Designing a minibinder against a FabZ family dehydratase

The target is a 3-hydroxyacyl-ACP dehydratase of the FabZ family, from Actinomycetes.

Target sequence: MTGFPSSPVEVVERSGVTAVARVRVAADDPVFAGHFPGLPVLPGVAVVEFAHRAAVATAPGPRRLAAIESSRFLRPTFPGTTLTVHLTWDDARCAAVVSDADGVVARIKLRYEEP

The site combines an exposed strand edge, a neighboring helix and nearby loops. An 81-residue binder meets it with a strand and two helices.

Starting binder: MSVIEELYELFLFGLFDYSADLKKRRLTLYNKDGEKIFVKEVDKPVDSHLDLIEQAFEILEENPELAEKIVEEAEKEVKKR

Folding the sequences together gives this model.
Amino acid sequence: MTGFPSSPVEVVERSGVTAVARVRVAADDPVFAGHFPGLPVLPGVAVVEFAHRAAVATAPGPRRLAAIESSRFLRPTFPGTTLTVHLTWDDARCAAVVSDADGVVARIKLRYEEP
Amino acid sequence: MSVIEELYELFLFGLFDYSADLKKRRLTLYNKDGEKIFVKEVDKPVDSHLDLIEQAFEILEENPELAEKIVEEAEKEVKKR
């Protein structure tokens, strides 16, 4: 993958151990380079990267990713899609449910450590 | 496009589920039934989960028999639906 996804992640809600973030996946995001001419698809690993960035943005302090404990991909994501990331923190773990307008795209479980 | 490049694209497209332990430098791929289809620990330090994935796929480029087994699993996933 020649480029990391560059679309910005915006935190739109926080409440206790939960948070919501949003990403509008720009059609010109460098992550789409070479993935597939004529039918660009957001790589599943980029969805995980967006979830990770959302988790860090909603953490109470600095966090370093120790593991992706699971990532499950249900549907592809295309350019111009707005993704909503629902986050639930449980100590060092953060569960992310990533959705678009049509439903759940991915379910991701992340584990962190202190820097 | 080589077999390995095709697998990498299919993996990036979300055909397989995965876990990635950055402390153990271990990548695990799962089919959609939750069965492990590939487990690899890499020897070099990793800075991110993407780095881990890229290193694991470099090893597949050097081991075509492993790559062929993963292609067979990919074909089963596509056919399953």
């Amino acid at each position: 993958m020649t480029g990391f996804p560059s679309s910005p992640v915006e935190v739109v809600e926080r409440s206790g151990v939960t948070a919501v973030a949003r990403v509008r996946v720009a059609a010109d995001d460098p992550v789409f380079a070479g993935h597939f001419p004529g039918l660009p698809v957001l790589p599943g690993v980029a969805v995980v990267e967006f979830a990770h960035r959302a988790a860090v943005a909603t953490a109470p302090g600095p966090r370093r990713l120790a593991a992706i404990e699971s990532s499950r991909f249900l549907r592809p994501t295309f350019p111009g899609t707005t993704l909503t990331v629902h986050l639930t923190w449980d100590d060092a773990r953060c569960a992310a449910v990533v959705s678009d307008a049509d439903g759940v795209v991915a379910r991701i479980k992340l584990r962190y450590e202190e820097p | 496009m080589s077999v390995i490049e095709e697998l990498y694209e299919l993996f990036l497209f979300g055909l397989f589920d995965y876990s990635a332990d950055l402390k153990k430098r271990r990548l695990t791929l799962y089919n959609k039934d939750g069965e492990k289809i590939f487990v690899k620990e890499v020897d070099k330090p990793v800075d991110s989960h993407l780095d881990l994935i890229e290193q694991a796929f470099e090893i597949l480029e050097e081991n075509p028999e492993l790559a062929e087994k993963i292609v067979e699993e990919a074909e089963k996933e596509v056919k399953k639906r």

All structures and binding outcomes here are computed, not measured. Edits are always to the binder, and the starting design is the first lead.

1. Problem: Binder strand residues D17 and Y18 lie along target S71 to F73, with Y18 also reaching V45, V48 and I68. Helix residue E54 grazes target M1. Do D17N, Y18F and E54L sacrifice predicted binding strength? Solution: Yes. N17 keeps its contacts and L54 rests against target M1, but F18 loses V45 and a hydrogen bond to S71. No single edit can be blamed.

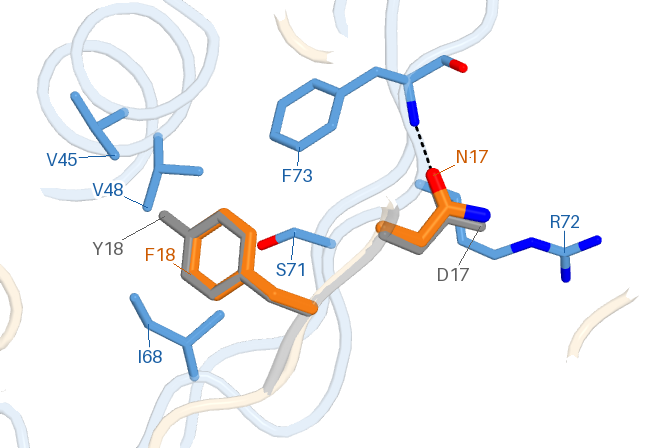
Y18F and D17N near target V45, V48, I68 and S71 to F73, with old side chains gray, new ones orange and target residues blue. Only one of the repeated predictions is pictured each time, with dashes for its possible hydrogen bonds; a bond that most other predictions lack is treated as absent in the text.

2. Problem: Binder loop residue L22 touches target L65 and A66, sharing a backbone hydrogen bond with A66. Which is predicted to bind more tightly, the L22Y variant or the current lead? Solution: The current lead. Y22 keeps these contacts, but binder K23 loses packing against target E113. The larger ring may disturb the loop.

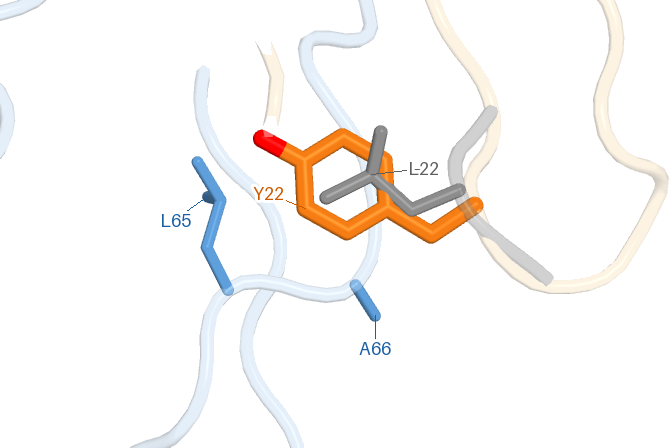
L22Y beside target L65 and A66.

3. Problem: Binder D17 lies against target S71 and R72 and hydrogen-bonds to the F73 backbone. Following D17S, how does predicted binding compare? Solution: It is worse. S17 only grazes target S71, and binder K32 also loses its bond to F73. Serine probably lacks the reach and charge to hold this arrangement.

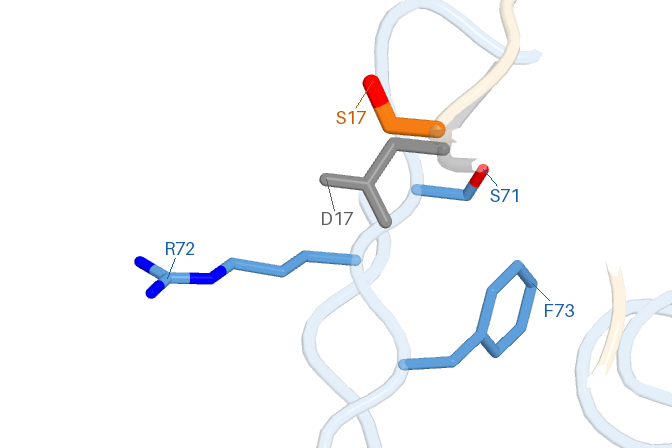
D17S beside target S71, R72 and F73.

4. Problem: F13, on the binder's first helix, touches target F36 and V41, while L22 meets L65 and A66. Are F13M and L22I a predicted help, a hindrance or neither? Solution: A help, and this variant becomes the current lead. M13 keeps only target F36, and I22 preserves leucine's contacts. The contacts do not explain the gain or say which edit supplies it.

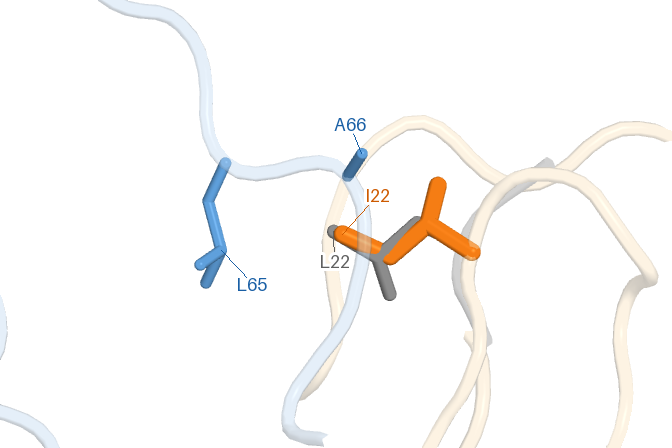
L22I beside target L65 and A66.

5. Problem: The binder's last residue, R81, has no lasting contact with the target. Does R81Q cost predicted strength? Solution: No, strength is about the same, and the lead stays. Q81 also makes no stable contact, so the charge here probably matters little.

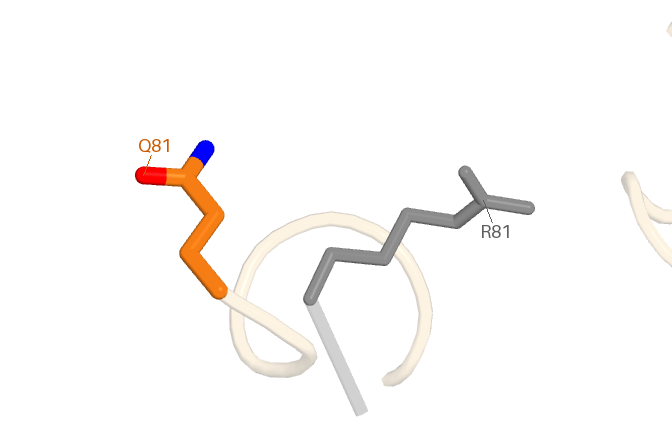
R81Q, with no target residue close enough to draw.

6. Problem: Binder Y18 touches target I68, S71 and F73, and its strand neighbor A20 pairs backbones with I68. Which should bind more tightly, the variant with Y18F and A20W or the current lead? Solution: The current lead, by far. The variant cannot be placed reliably on the target. Tryptophan may crowd the paired strands, though its effect is not isolated.

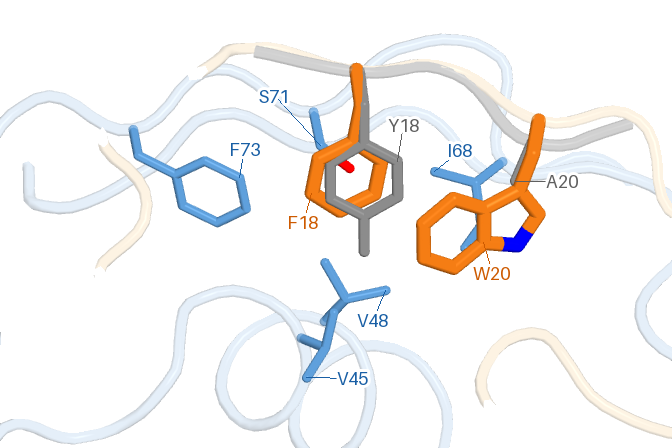
Y18F and A20W near target V45, V48, I68, S71 and F73.

7. Problem: Binder Y18 sits against target I68, S71 and F73, while E54 has no lasting partner. Following Y18A and E54L, how does modelled binding compare? Solution: It is far worse, with no dependable binding position. Removing the ring plausibly leaves a hydrophobic gap, although L54 may contribute.

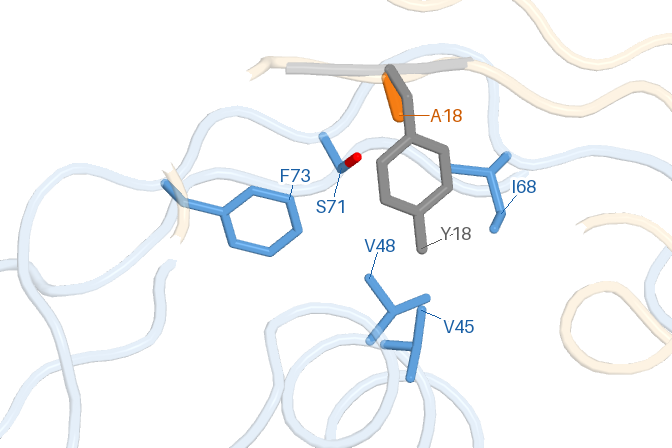
Y18A near target V45, V48, I68, S71 and F73.

8. Problem: Besides its ring contacts, binder Y18 hydrogen-bonds to target S71 through its backbone. What is the predicted verdict on Y18M alone? Solution: A large hindrance. M18 keeps the hydrogen bonding but loses packing against target I68, S71 and F73. A flexible hydrophobic chain apparently cannot replace the broad aromatic face.

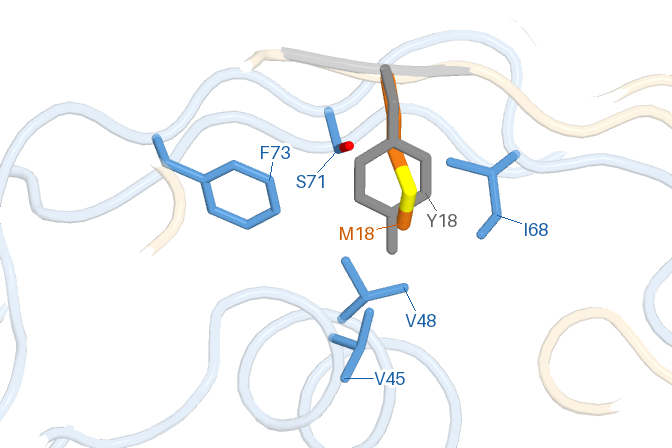
Y18M near target V45, V48, I68, S71 and F73.

9. Problem: Binder I22 meets target L65 and A66, and E54 has no stable contact. Do I22Y and E54R sacrifice predicted strength? Solution: Yes, a great deal. Y22 keeps its contacts and R54 gains none, while binder D21 and K23 lose packing against the target. This echoes L22Y, though R54 may share responsibility.

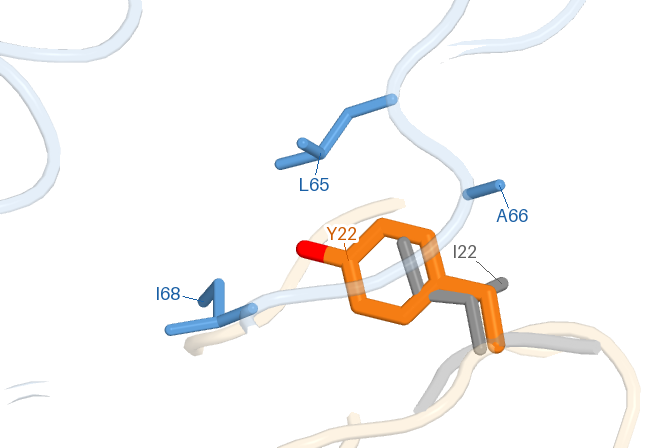
I22Y near target L65, A66 and I68.

10. Problem: Binder D17 touches target R72 and bonds to the F73 backbone, while D21, on the same strand, touches A67 and forms a salt bridge with R111. Which is expected to bind more tightly, the variant with D17Q and D21I or the current lead? Solution: The current lead, by a wide margin. Q17 loses the hydrogen bond and I21 the salt bridge. Removing negative charges beside target arginines is a likely cost, but the edits cannot be separated.

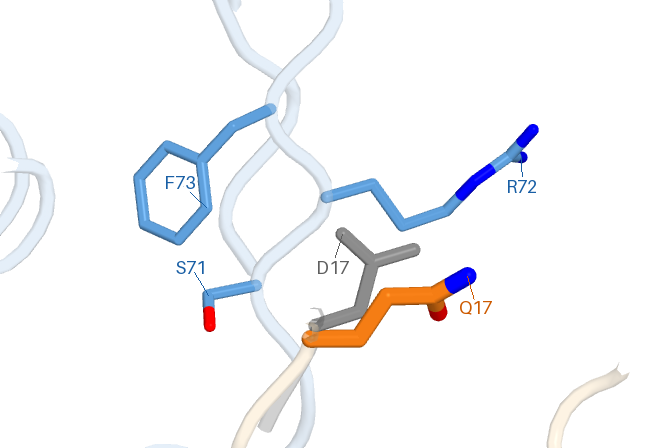
D17Q beside target S71, R72 and F73.

11. Problem: L50, on the binder's second helix, touches target M1, F4 and V45. Following L50Y, how does predicted binding compare? Solution: It is better, making this the current lead. Y50 keeps target M1 and F4, gives up V45 and hydrogen-bonds to E49. A ring with a polar tip seems suited to this partly greasy, partly charged patch.

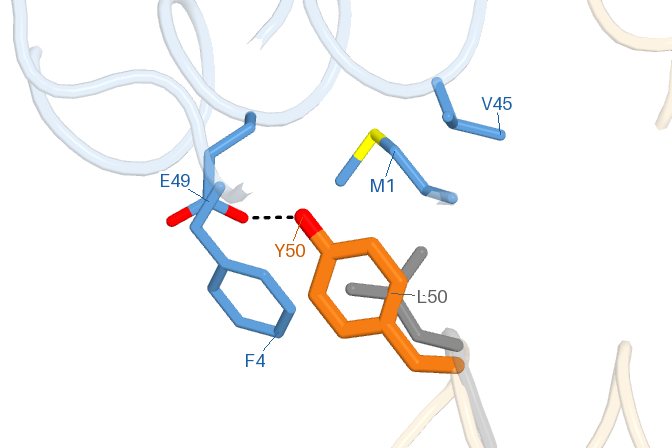
L50Y among target M1, F4, V45 and E49.

12. Problem: Binder helix residue L12 touches target H35 and P43 and bonds to the G44 backbone. Binder D21 pairs with target R111, and I53, on the second helix, brushes V45. Are L12M, D21I and I53A expected to help, hinder or do neither? Solution: They hinder greatly. M12 trades target H35 for T2 and V45, A53 loses contact, and I21 cannot form the salt bridge. Both D21I variants fare badly, which suggests that the bridge matters without proving it.

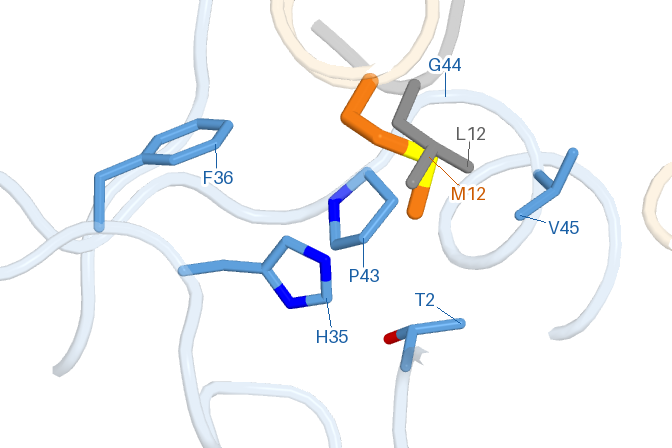
L12M among target T2, H35, F36, P43, G44 and V45.

13. Problem: Binder D17 contacts target S71 and R72 and bonds to the F73 backbone. Does D17F give up predicted strength? Solution: Yes. F17 rests against target R72 and F73, but its ring cannot make that bond. Nonpolar contact seems a poor substitute for aspartate's polar interactions.

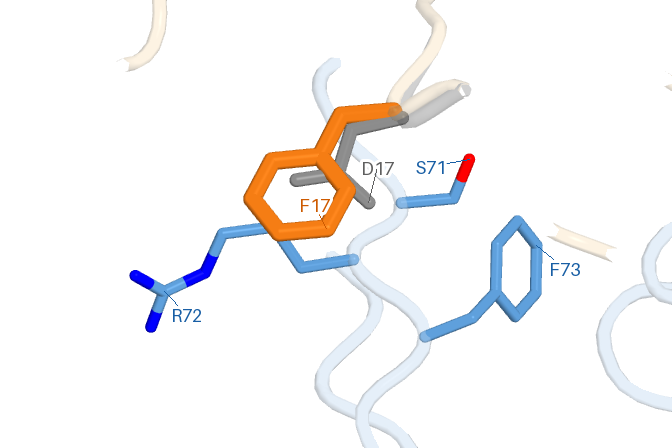
D17F beside target S71, R72 and F73.

14. Problem: Binder I22 meets target L65 and A66, while loop residue L15 and third-helix residue I70 make no lasting target contact. Which is predicted to bind more tightly, the variant with L15Y, I22L and I70L or the current lead? Solution: The variant, which takes the lead. L22 keeps the same contacts, and Y15 and L70 gain none. Binder Y8 now reaches target M1, while Y50 loses its bond to E49. A subtle repositioning may be responsible, but no edit can be singled out.

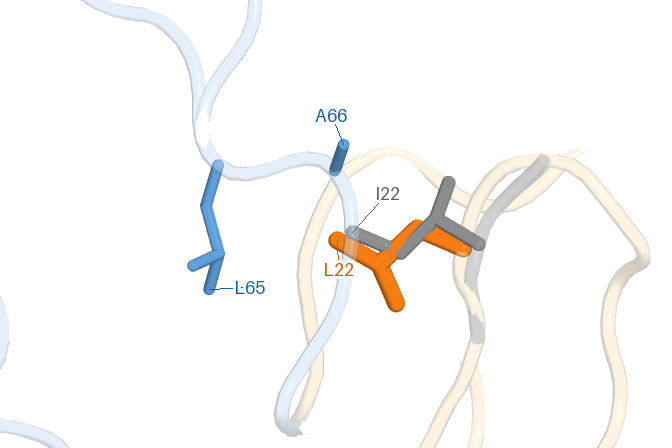
I22L beside target L65 and A66.

15. Problem: E9, on the binder's first helix, touches target F36, and R81 grazes L74. Following E9M and R81Q, how does computed binding compare? Solution: It is comparable, so the lead stays. M9 still touches target F36, and Q81 has no stable partner. The F36 contact appears not to need a charge.

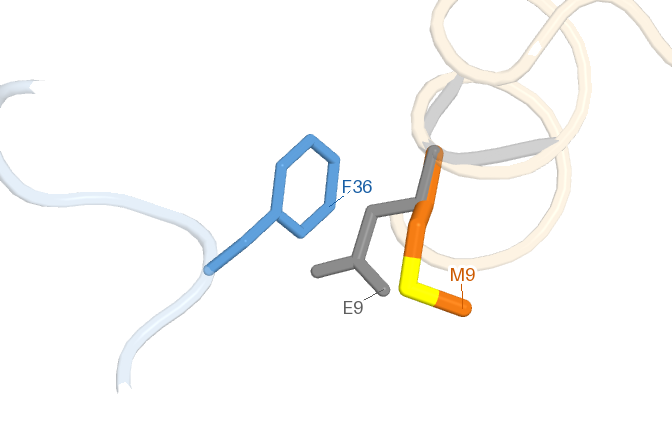
E9M beside target F36.

16. Problem: Binder A20 touches target I68 and pairs with its backbone. Is A20I a predicted help, a hindrance or neither? Solution: Neither, really, and the lead is unchanged. I20 keeps these interactions. Binder Y18 gains packing while Y8 and K23 lose some, so the shifts may cancel.

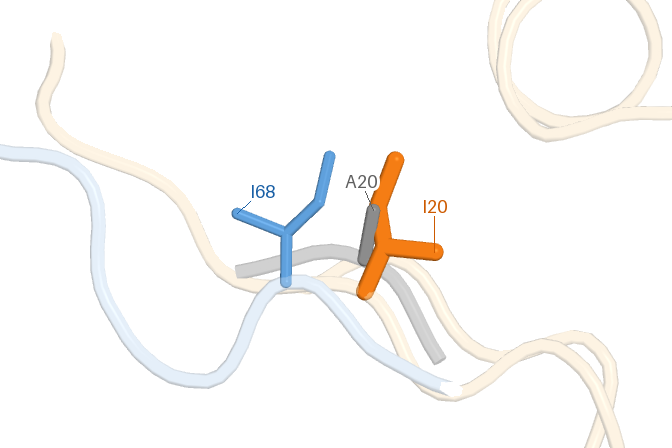
A20I beside target I68.

The best design overall is variant 14, predicted to bind far better than the start. It carries F13M, L15Y, L50Y and I70L, with position 22 back to leucine.

Final binder: MSVIEELYELFLMGYFDYSADLKKRRLTLYNKDGEKIFVKEVDKPVDSHYDLIEQAFEILEENPELAEKLVEEAEKEVKKR

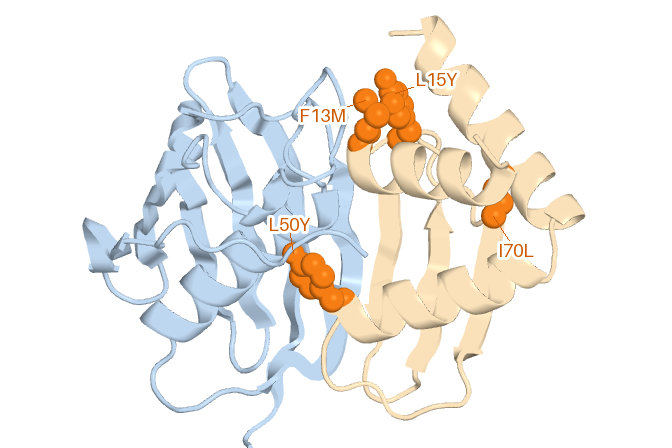
The final complex, with the target pale blue, the binder pale orange and side chains that differ from the start as orange spheres.

The predictions favor a binder strand paired with the target's edge, with backbone bonds from binder positions 18, 20 and 22 to target S71, I68 and A66. They favor tyrosine at 18, against target V45 and F73, and aspartate at 17, beside R72. Binder D21, paired with target R111, also looks worth keeping, though it is never edited alone. Alanine or isoleucine suits 20, and leucine or isoleucine suits 22.

On the binder's helices, the favored design keeps L12 against target P43 and V45, places M13 on F36, and sets Y50 against M1, F4 and E49. Positions 9 and 81 appear tolerant.

The predictions argue against removing the ring at 18, putting serine or phenylalanine at 17, or putting tyrosine at 22. Tryptophan at 20 and isoleucine at 21 are also suspect, though both appear only alongside other edits.